A minibinder for a Pseudonocardia antibiotic biosynthesis monooxygenase

The starting design is an 86-residue minibinder that rests its first and third helices against a helical stretch and neighbouring loops of an antibiotic biosynthesis monooxygenase from Pseudonocardia. All structures and effects on binding here are predicted, not measured.

Target sequence: MTVIVITTLHGVTADGLREANRTQDATMQRIVEDARSKGCRHHVFAEAEDGSVVVFDEWTSREDFESFFGGQREIPDVMRAAGASATPTAASYTIIETTDSY

Starting binder: NLEKMSLKEFIKFVRRALMEDAEEAFSYLVEYFKNARKSGKPLDDEELELLYNVVIVLAKWFEIFGEEELAEAAKKLAEMIKEYKQ

The two are predicted to dock like this:
């Protein structure tokens, strides 16, 4: 079942992420192409009001997300560059189909 | 009975556990591989690559945590997996 996955990137700031993107652009592009091939439908980084950084994803399933994350060897390299201090924490939400979905 | 799982079932289990507790996930990998070695369980190149990849992912996260002993242990396990005879 299609899910939204909100992943909190512990220790990462928006500036740290921008710097990682600047120095690791090719790696981040490889990661996103790999994610798309394995069930990722949408992917964006966002900053909360308290300064924490999250990833907003849409995945074909929670299992597909977990399999991708646990098997992708380059994500830790990018996260280290961004200042990560722990393994990310993910919460998933099953999409509810409504007539006002957009 | 982790060693009774197929490798693909085991890898799915470990990848979920990794998101919750990396040290616990690593302990499952150590136990699975140790038991596979003792029993002579046949693992093909694809299966060994799956084990290797998740162990490398864990090694890198342990380095990020500052868990140098766990990172070194994970790297050693990865080497043992690469050397495993089929």
């Amino acid at each position: 079942m299609t899910v939204i996955v909100i992943t909190t990137l512990h220790g990462v700031t928006a500036d740290g992420l921008r710097e990682a993107n600047r120095t690791q652009d090719a790696t981040m592009q490889r990661i996103v192409e790999d994610a798309r091939s394995k069930g990722c439908r949408h992917h964006v980084f966002a900053e909360a009001e308290d300064g924490s950084v999250v990833v907003f994803d849409e995945w074909t399933s929670r299992e597909d997300f977990e399999s991708f994350f646990g098997g992708q060897r380059e994500i830790p390299d990018v996260m280290r560059a961004a200042g990560a201090s722990a393994t990310p924490t993910a919460a998933s939400y099953t999409i509810i189909e409504t007539t006002d979905s957009y | 009975n982790l060693e009774k799982m197929s490798l693909k079932e085991f890898i799915k289990f470990v990848r979920r556990a990794l998101m919750e507790d990396a040290e616990e996930a690593f302990s499952y990998l150590v136990e699975y591989f140790k038991n596979a070695r003792k029993s002579g369980k046949p693992l093909d190149d694809e299966e060994l690559e799956l084990l290797y990849n998740v162990v490398i992912v864990l090694a890198k996260w342990f380095e990020i945590f500052g868990e140098e002993e766990l990172a070194e242990a994970a790297k050693k396990l990865a080497e043992m997996i690469k050397e495993y005879k089929q």

On binder helix 1, Lys12 pairs with target Glu63, Arg15 hydrogen-bonds to target Ser67, and Leu18 and Met19 meet target Phe69. On helix 3, Asn53, Ile56 and Val57 gather around target Arg73, while Lys60, Trp61, Glu63, Ile64 and Phe65 cover the target from Pro76 to Pro88. Each round is compared with the incumbent, the best design so far.

In round 1, when you put tyrosine in place of Lys60 and tryptophan in place of Glu63 in the binder, predicted affinity falls sharply. The old residues form salt bridges with target Asp77 and Arg80, respectively, which neutral aromatics cannot do. No reliable pose emerges, and the blame cannot be divided.

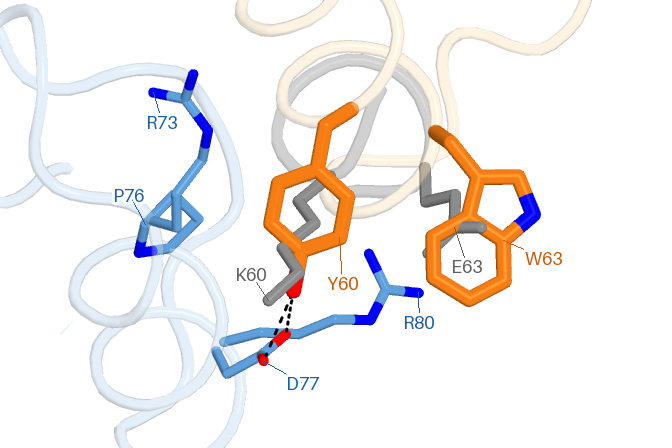
Tyrosine in place of Lys60 and tryptophan in place of Glu63, with old side chains gray, new ones orange and target residues, including Asp77 and Arg80, blue. The close-ups each come from a single predicted structure, whose polar contacts are dashed; only those that persist from model to model count as bonds in the text.

Round 2 assesses the binder with aspartate in place of Glu63 and phenylalanine in place of Ile64, and its modelled binding is weaker than the incumbent's. The salt bridge to target Arg80 gives way to a backbone hydrogen bond, perhaps because aspartate is shorter. Phe64 reaches target Met79 and Ala86 but leaves Pro76 and Ser85.

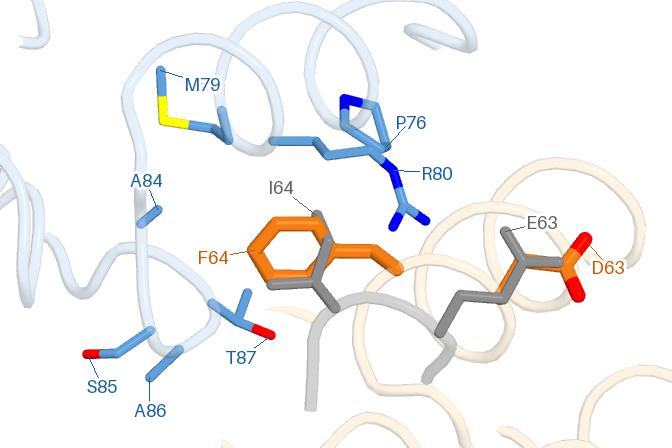
Aspartate in place of Glu63 and phenylalanine in place of Ile64, near target Pro76, Met79 and Arg80.

In round 3, asparagine in place of Met19 and glutamate in place of Phe65 shift predicted binding favorably. Asn19 gives up methionine's packing against target Phe65 and Phe69. Glu65 stays against target Ala86 and adds hydrogen bonds to the backbone and side chain of Thr87, suggesting that this loop suits a polar partner. Neither swap is isolated, and both carry forward.

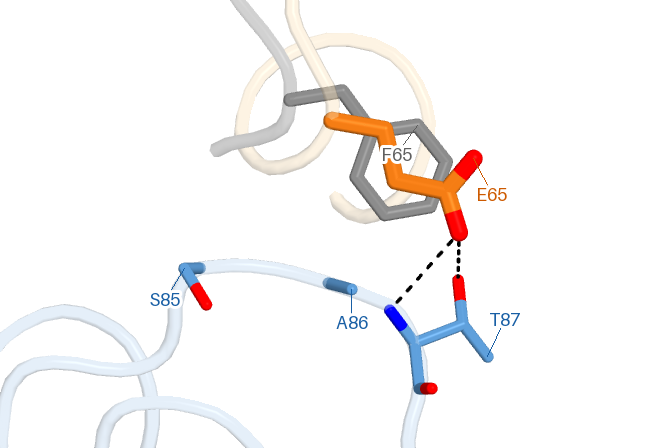
Glutamate in place of binder Phe65, beside target Ala86 and Thr87.

What arginine in place of Leu50 and lysine in place of Tyr52 produce in round 4 is much weaker predicted binding. Leu50 has no lasting target contact, and Tyr52 only grazes target Arg73. The variant finds no dependable placement, which such sparse contacts do not explain.

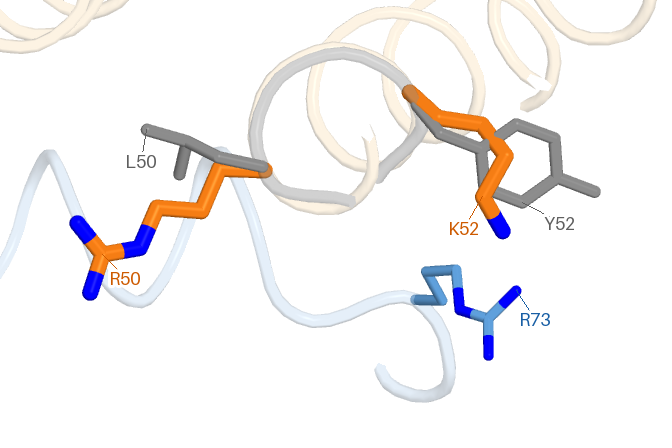
Arginine in place of Leu50 and lysine in place of Tyr52, overlaid on the earlier pose near target Arg73.

Round 5 puts isoleucine in place of Val54 and glutamine in place of Glu65 on the binder: computed binding is down against the incumbent. Position 54 still just brushes target Gly70, and Gln65 keeps the hydrogen bonds to target Thr87. The lost negative charge may matter, as may binder Asn53 slipping off target Gly71 and Arg73.

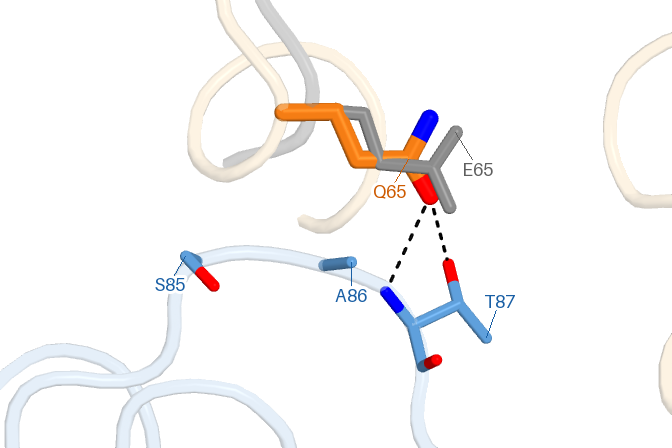
Glutamine in place of Glu65, beside target Ala86 and Thr87.

With arginine in place of Ile64 and phenylalanine in place of Glu65, the round 6 binder is expected to bind far less tightly. The binder shifts, and Arg64 hydrogen-bonds to the target backbone at Gln72 and Arg73, away from isoleucine's seat by Arg80 and Ala84. Binder Phe65 touches target Thr87, but its ring cannot replace glutamate's hydrogen bonds.

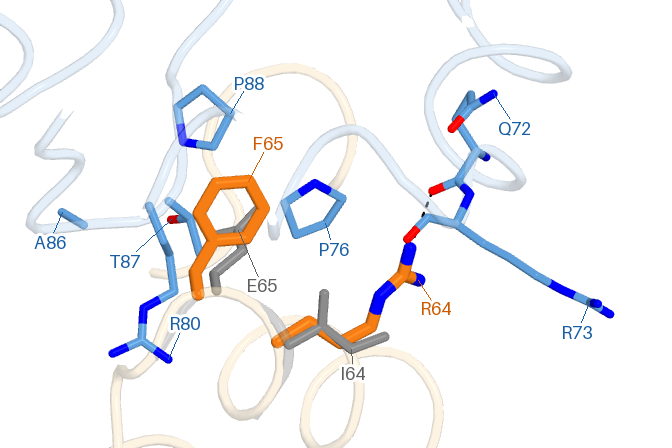
Arginine in place of Ile64 and phenylalanine in place of Glu65, near target Arg73 and Thr87, with the old binder overlaid on the new pose.

When you put glutamate in place of Lys60 and asparagine in place of Glu65 in round 7, predicted affinity drops steeply. No trustworthy pose results. Glu60 would face target Asp77 with a like charge where a salt bridge stood, a plausible cause, though Asn65 may contribute.

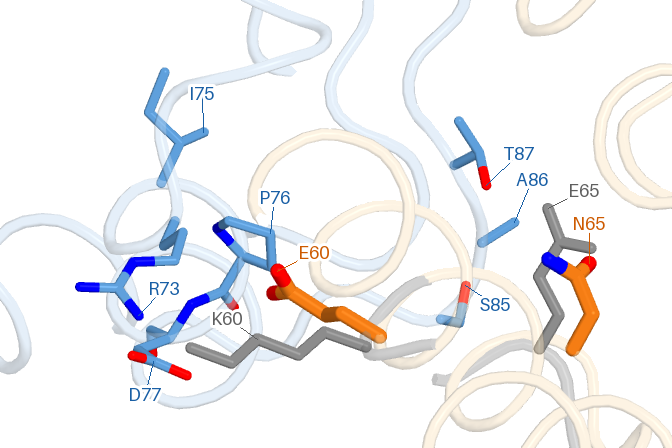
Glutamate in place of Lys60 and asparagine in place of Glu65, overlaid on the earlier pose near target Asp77 and Thr87.

In round 8, arginine in place of the incumbent's Lys60 shifts modelled binding strongly for the worse. Arginine keeps the salt bridge to target Asp77 but loses lysine's packing there and its hydrogen bond to the backbone of target Arg73. Charge alone seems insufficient: lysine's compact amine may fit where the broad guanidinium group does not.

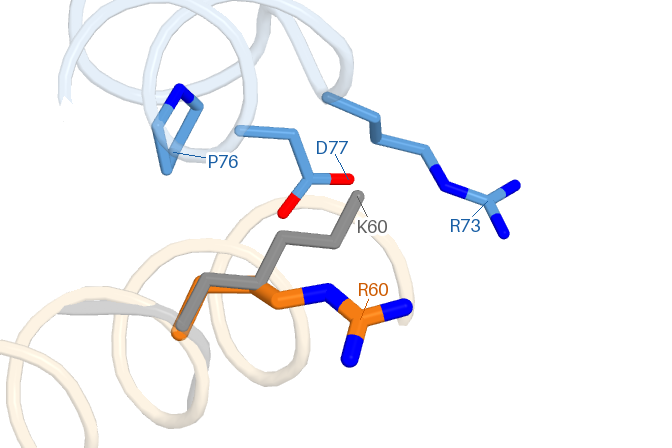
Arginine in place of Lys60, with target Arg73, Pro76 and Asp77.

What leucine in place of Arg15 and aspartate in place of Glu65 produce in round 9 is tighter predicted binding. Leu15 stays against target Glu66 and Gly70 but lets go of Phe69. Asp65 leaves target Ala86 while keeping the hydrogen bonds to Thr87. Shorter side chains may cost less to hold still, though either swap could be responsible. Both join the incumbent.

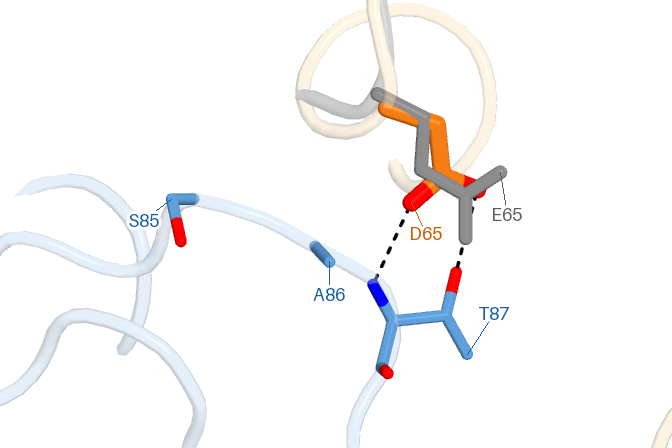
Aspartate in place of Glu65, beside target Ala86 and Thr87.

Round 10 puts lysine in place of Arg16 on the binder: computed binding is roughly flat. In the incumbent, Arg16 forms salt bridges with target Glu63 and Glu66, whereas lysine only skims Glu66. Those bridges apparently add little. The incumbent keeps Arg16.

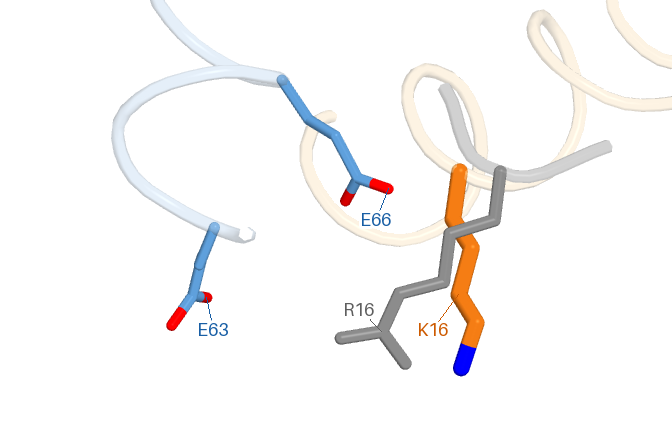
Lysine in place of Arg16, near target Glu63 and Glu66.

With methionine in place of Trp61, the round 11 binder is expected to bind much less tightly. Tryptophan spans target Phe69, Pro76, Met79, Thr87 and Pro88, a largely nonpolar patch that a slim chain probably cannot cover. The variant has no convincing pose.

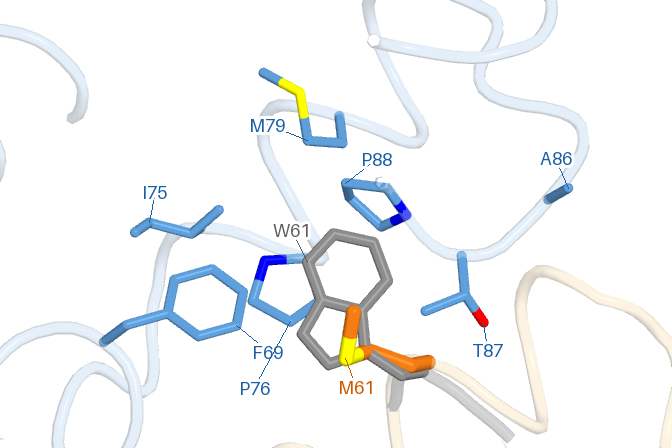
Methionine in place of Trp61, among target Phe69, Pro76, Met79 and Pro88.

When you put arginine in place of Leu50 alone in round 12, predicted affinity rises. Leucine has no steady partner and Arg50 scarcely reaches target Ser67, so direct contact explains little. The benefit may be indirect, since binder Leu15 gains packing against target Ser67, and binder Arg16 against target Glu66. Arg50 carries forward. This points to Lys52 as the trouble in round 4, although the background differs.

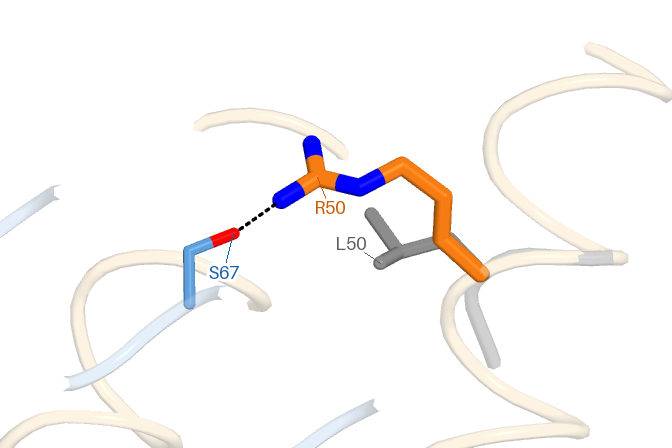
Arginine in place of Leu50, near target Ser67.

Round 13 assesses phenylalanine in place of Ile64 by itself, and modelled binding is far weaker than the incumbent's. The ring again trades target Pro76 for Met79. Binder Lys60 also loses its packing against target Asp77, and binder Glu63 its salt bridge to target Arg80, suggesting that the bulk disturbs its neighbours.

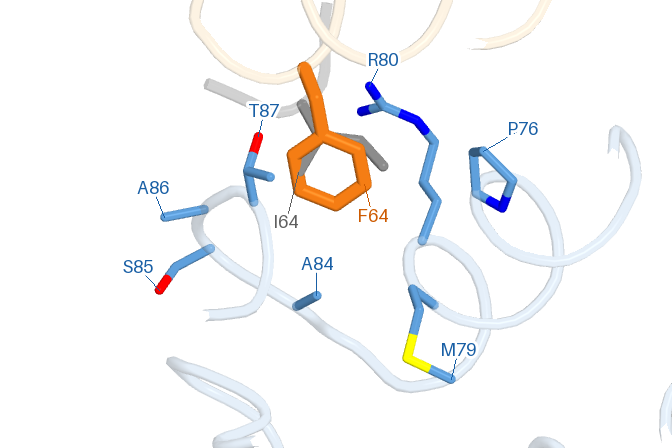
Phenylalanine in place of Ile64, among target Pro76, Met79 and Arg80.

In round 14, methionine in place of Trp61, now in the incumbent carrying Arg50, shifts predicted binding unfavorably. This time a pose holds, with Met61 touching target Phe69 and Thr87 but missing Pro76, Met79 and Pro88. That supports the idea that tryptophan's breadth matters.

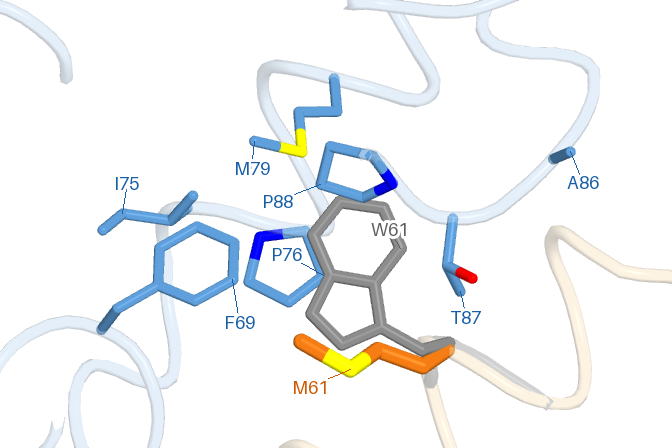
Methionine in place of Trp61, with target Phe69, Met79 and Thr87.

What methionine in place of Val54 and phenylalanine in place of Ile64 produce in round 15 is much weaker computed binding. Met54, like valine, hardly meets target Gly70. The losses at target Pro76, Asp77 and Arg80 repeat those of round 13, making Phe64 the likely cause.

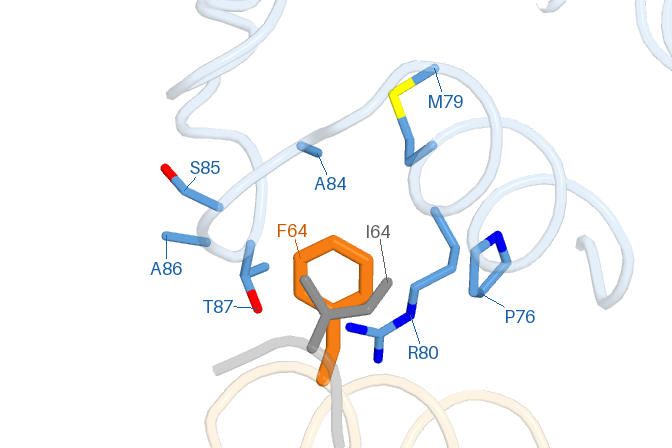
Phenylalanine in place of Ile64, with target Pro76, Arg80 and Ala84.

With leucine in place of Ile56 and methionine in place of Trp61, the round 16 binder is expected to bind far less tightly. The binder repositions: residue 56 moves from target Arg73 to Gly70, Met61 lies against target Phe69, Pro88 and Ala90, and binder Lys12 loses its salt bridge to target Glu63. Met61 is unfavorable alone, so leucine's share is unclear.

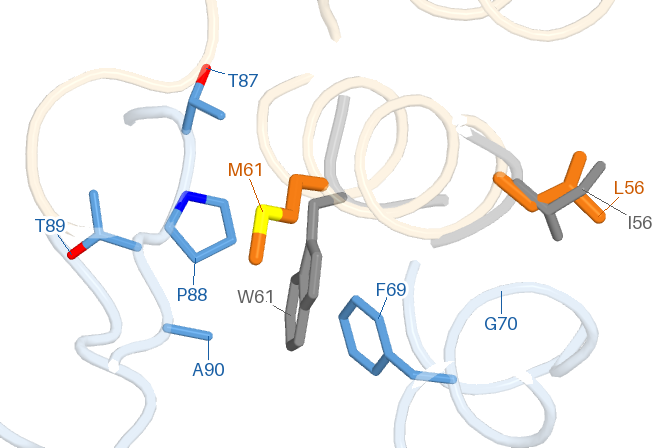
Leucine in place of Ile56 and methionine in place of Trp61, near target Phe69, Gly70 and Pro88, with the old binder overlaid on the new pose.

The best design comes from round 12 and is predicted to bind far better than the start, with a confidently modelled interface. It carries Leu15, Asn19, Arg50 and Asp65.

Final binder: NLEKMSLKEFIKFVLRALNEDAEEAFSYLVEYFKNARKSGKPLDDEELERLYNVVIVLAKWFEIDGEEELAEAAKKLAEMIKEYKQ

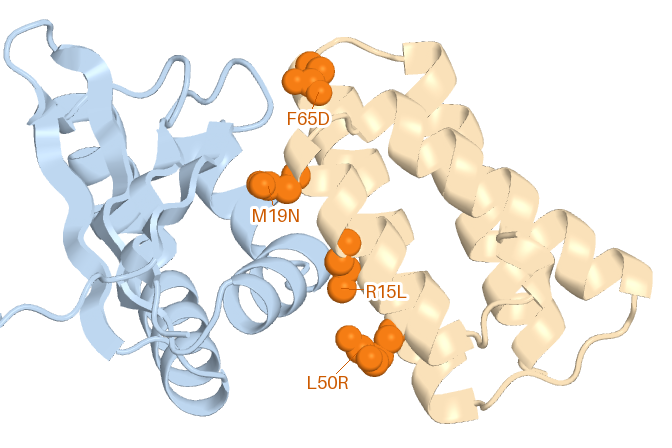
The final complex, with the target pale blue, the binder pale orange and side chains that differ from the start as orange spheres.

The predictions favor an interface carried by binder helix 3. They prefer a broad tryptophan at 61 over the target's nonpolar patch, a compact isoleucine at 64 against target Pro76, and lysine at 60 to reach both target Asp77 and the Arg73 backbone. Glutamate at 63 for target Arg80 and aspartate at 65 for target Thr87 also appear favored, though both positions change only in paired swaps. The best design keeps Asn53, Ile56 and Val57 around target Arg73, with Arg50 at the edge and Lys12, Leu15 and Arg16 supporting from helix 1.

On the binder, the predictions disfavor a slimmer side chain at 61, an aromatic at 64 and even a conservative arginine at 60. Less directly, they also count against lysine at 52, arginine at 64 and an uncharged residue at 65.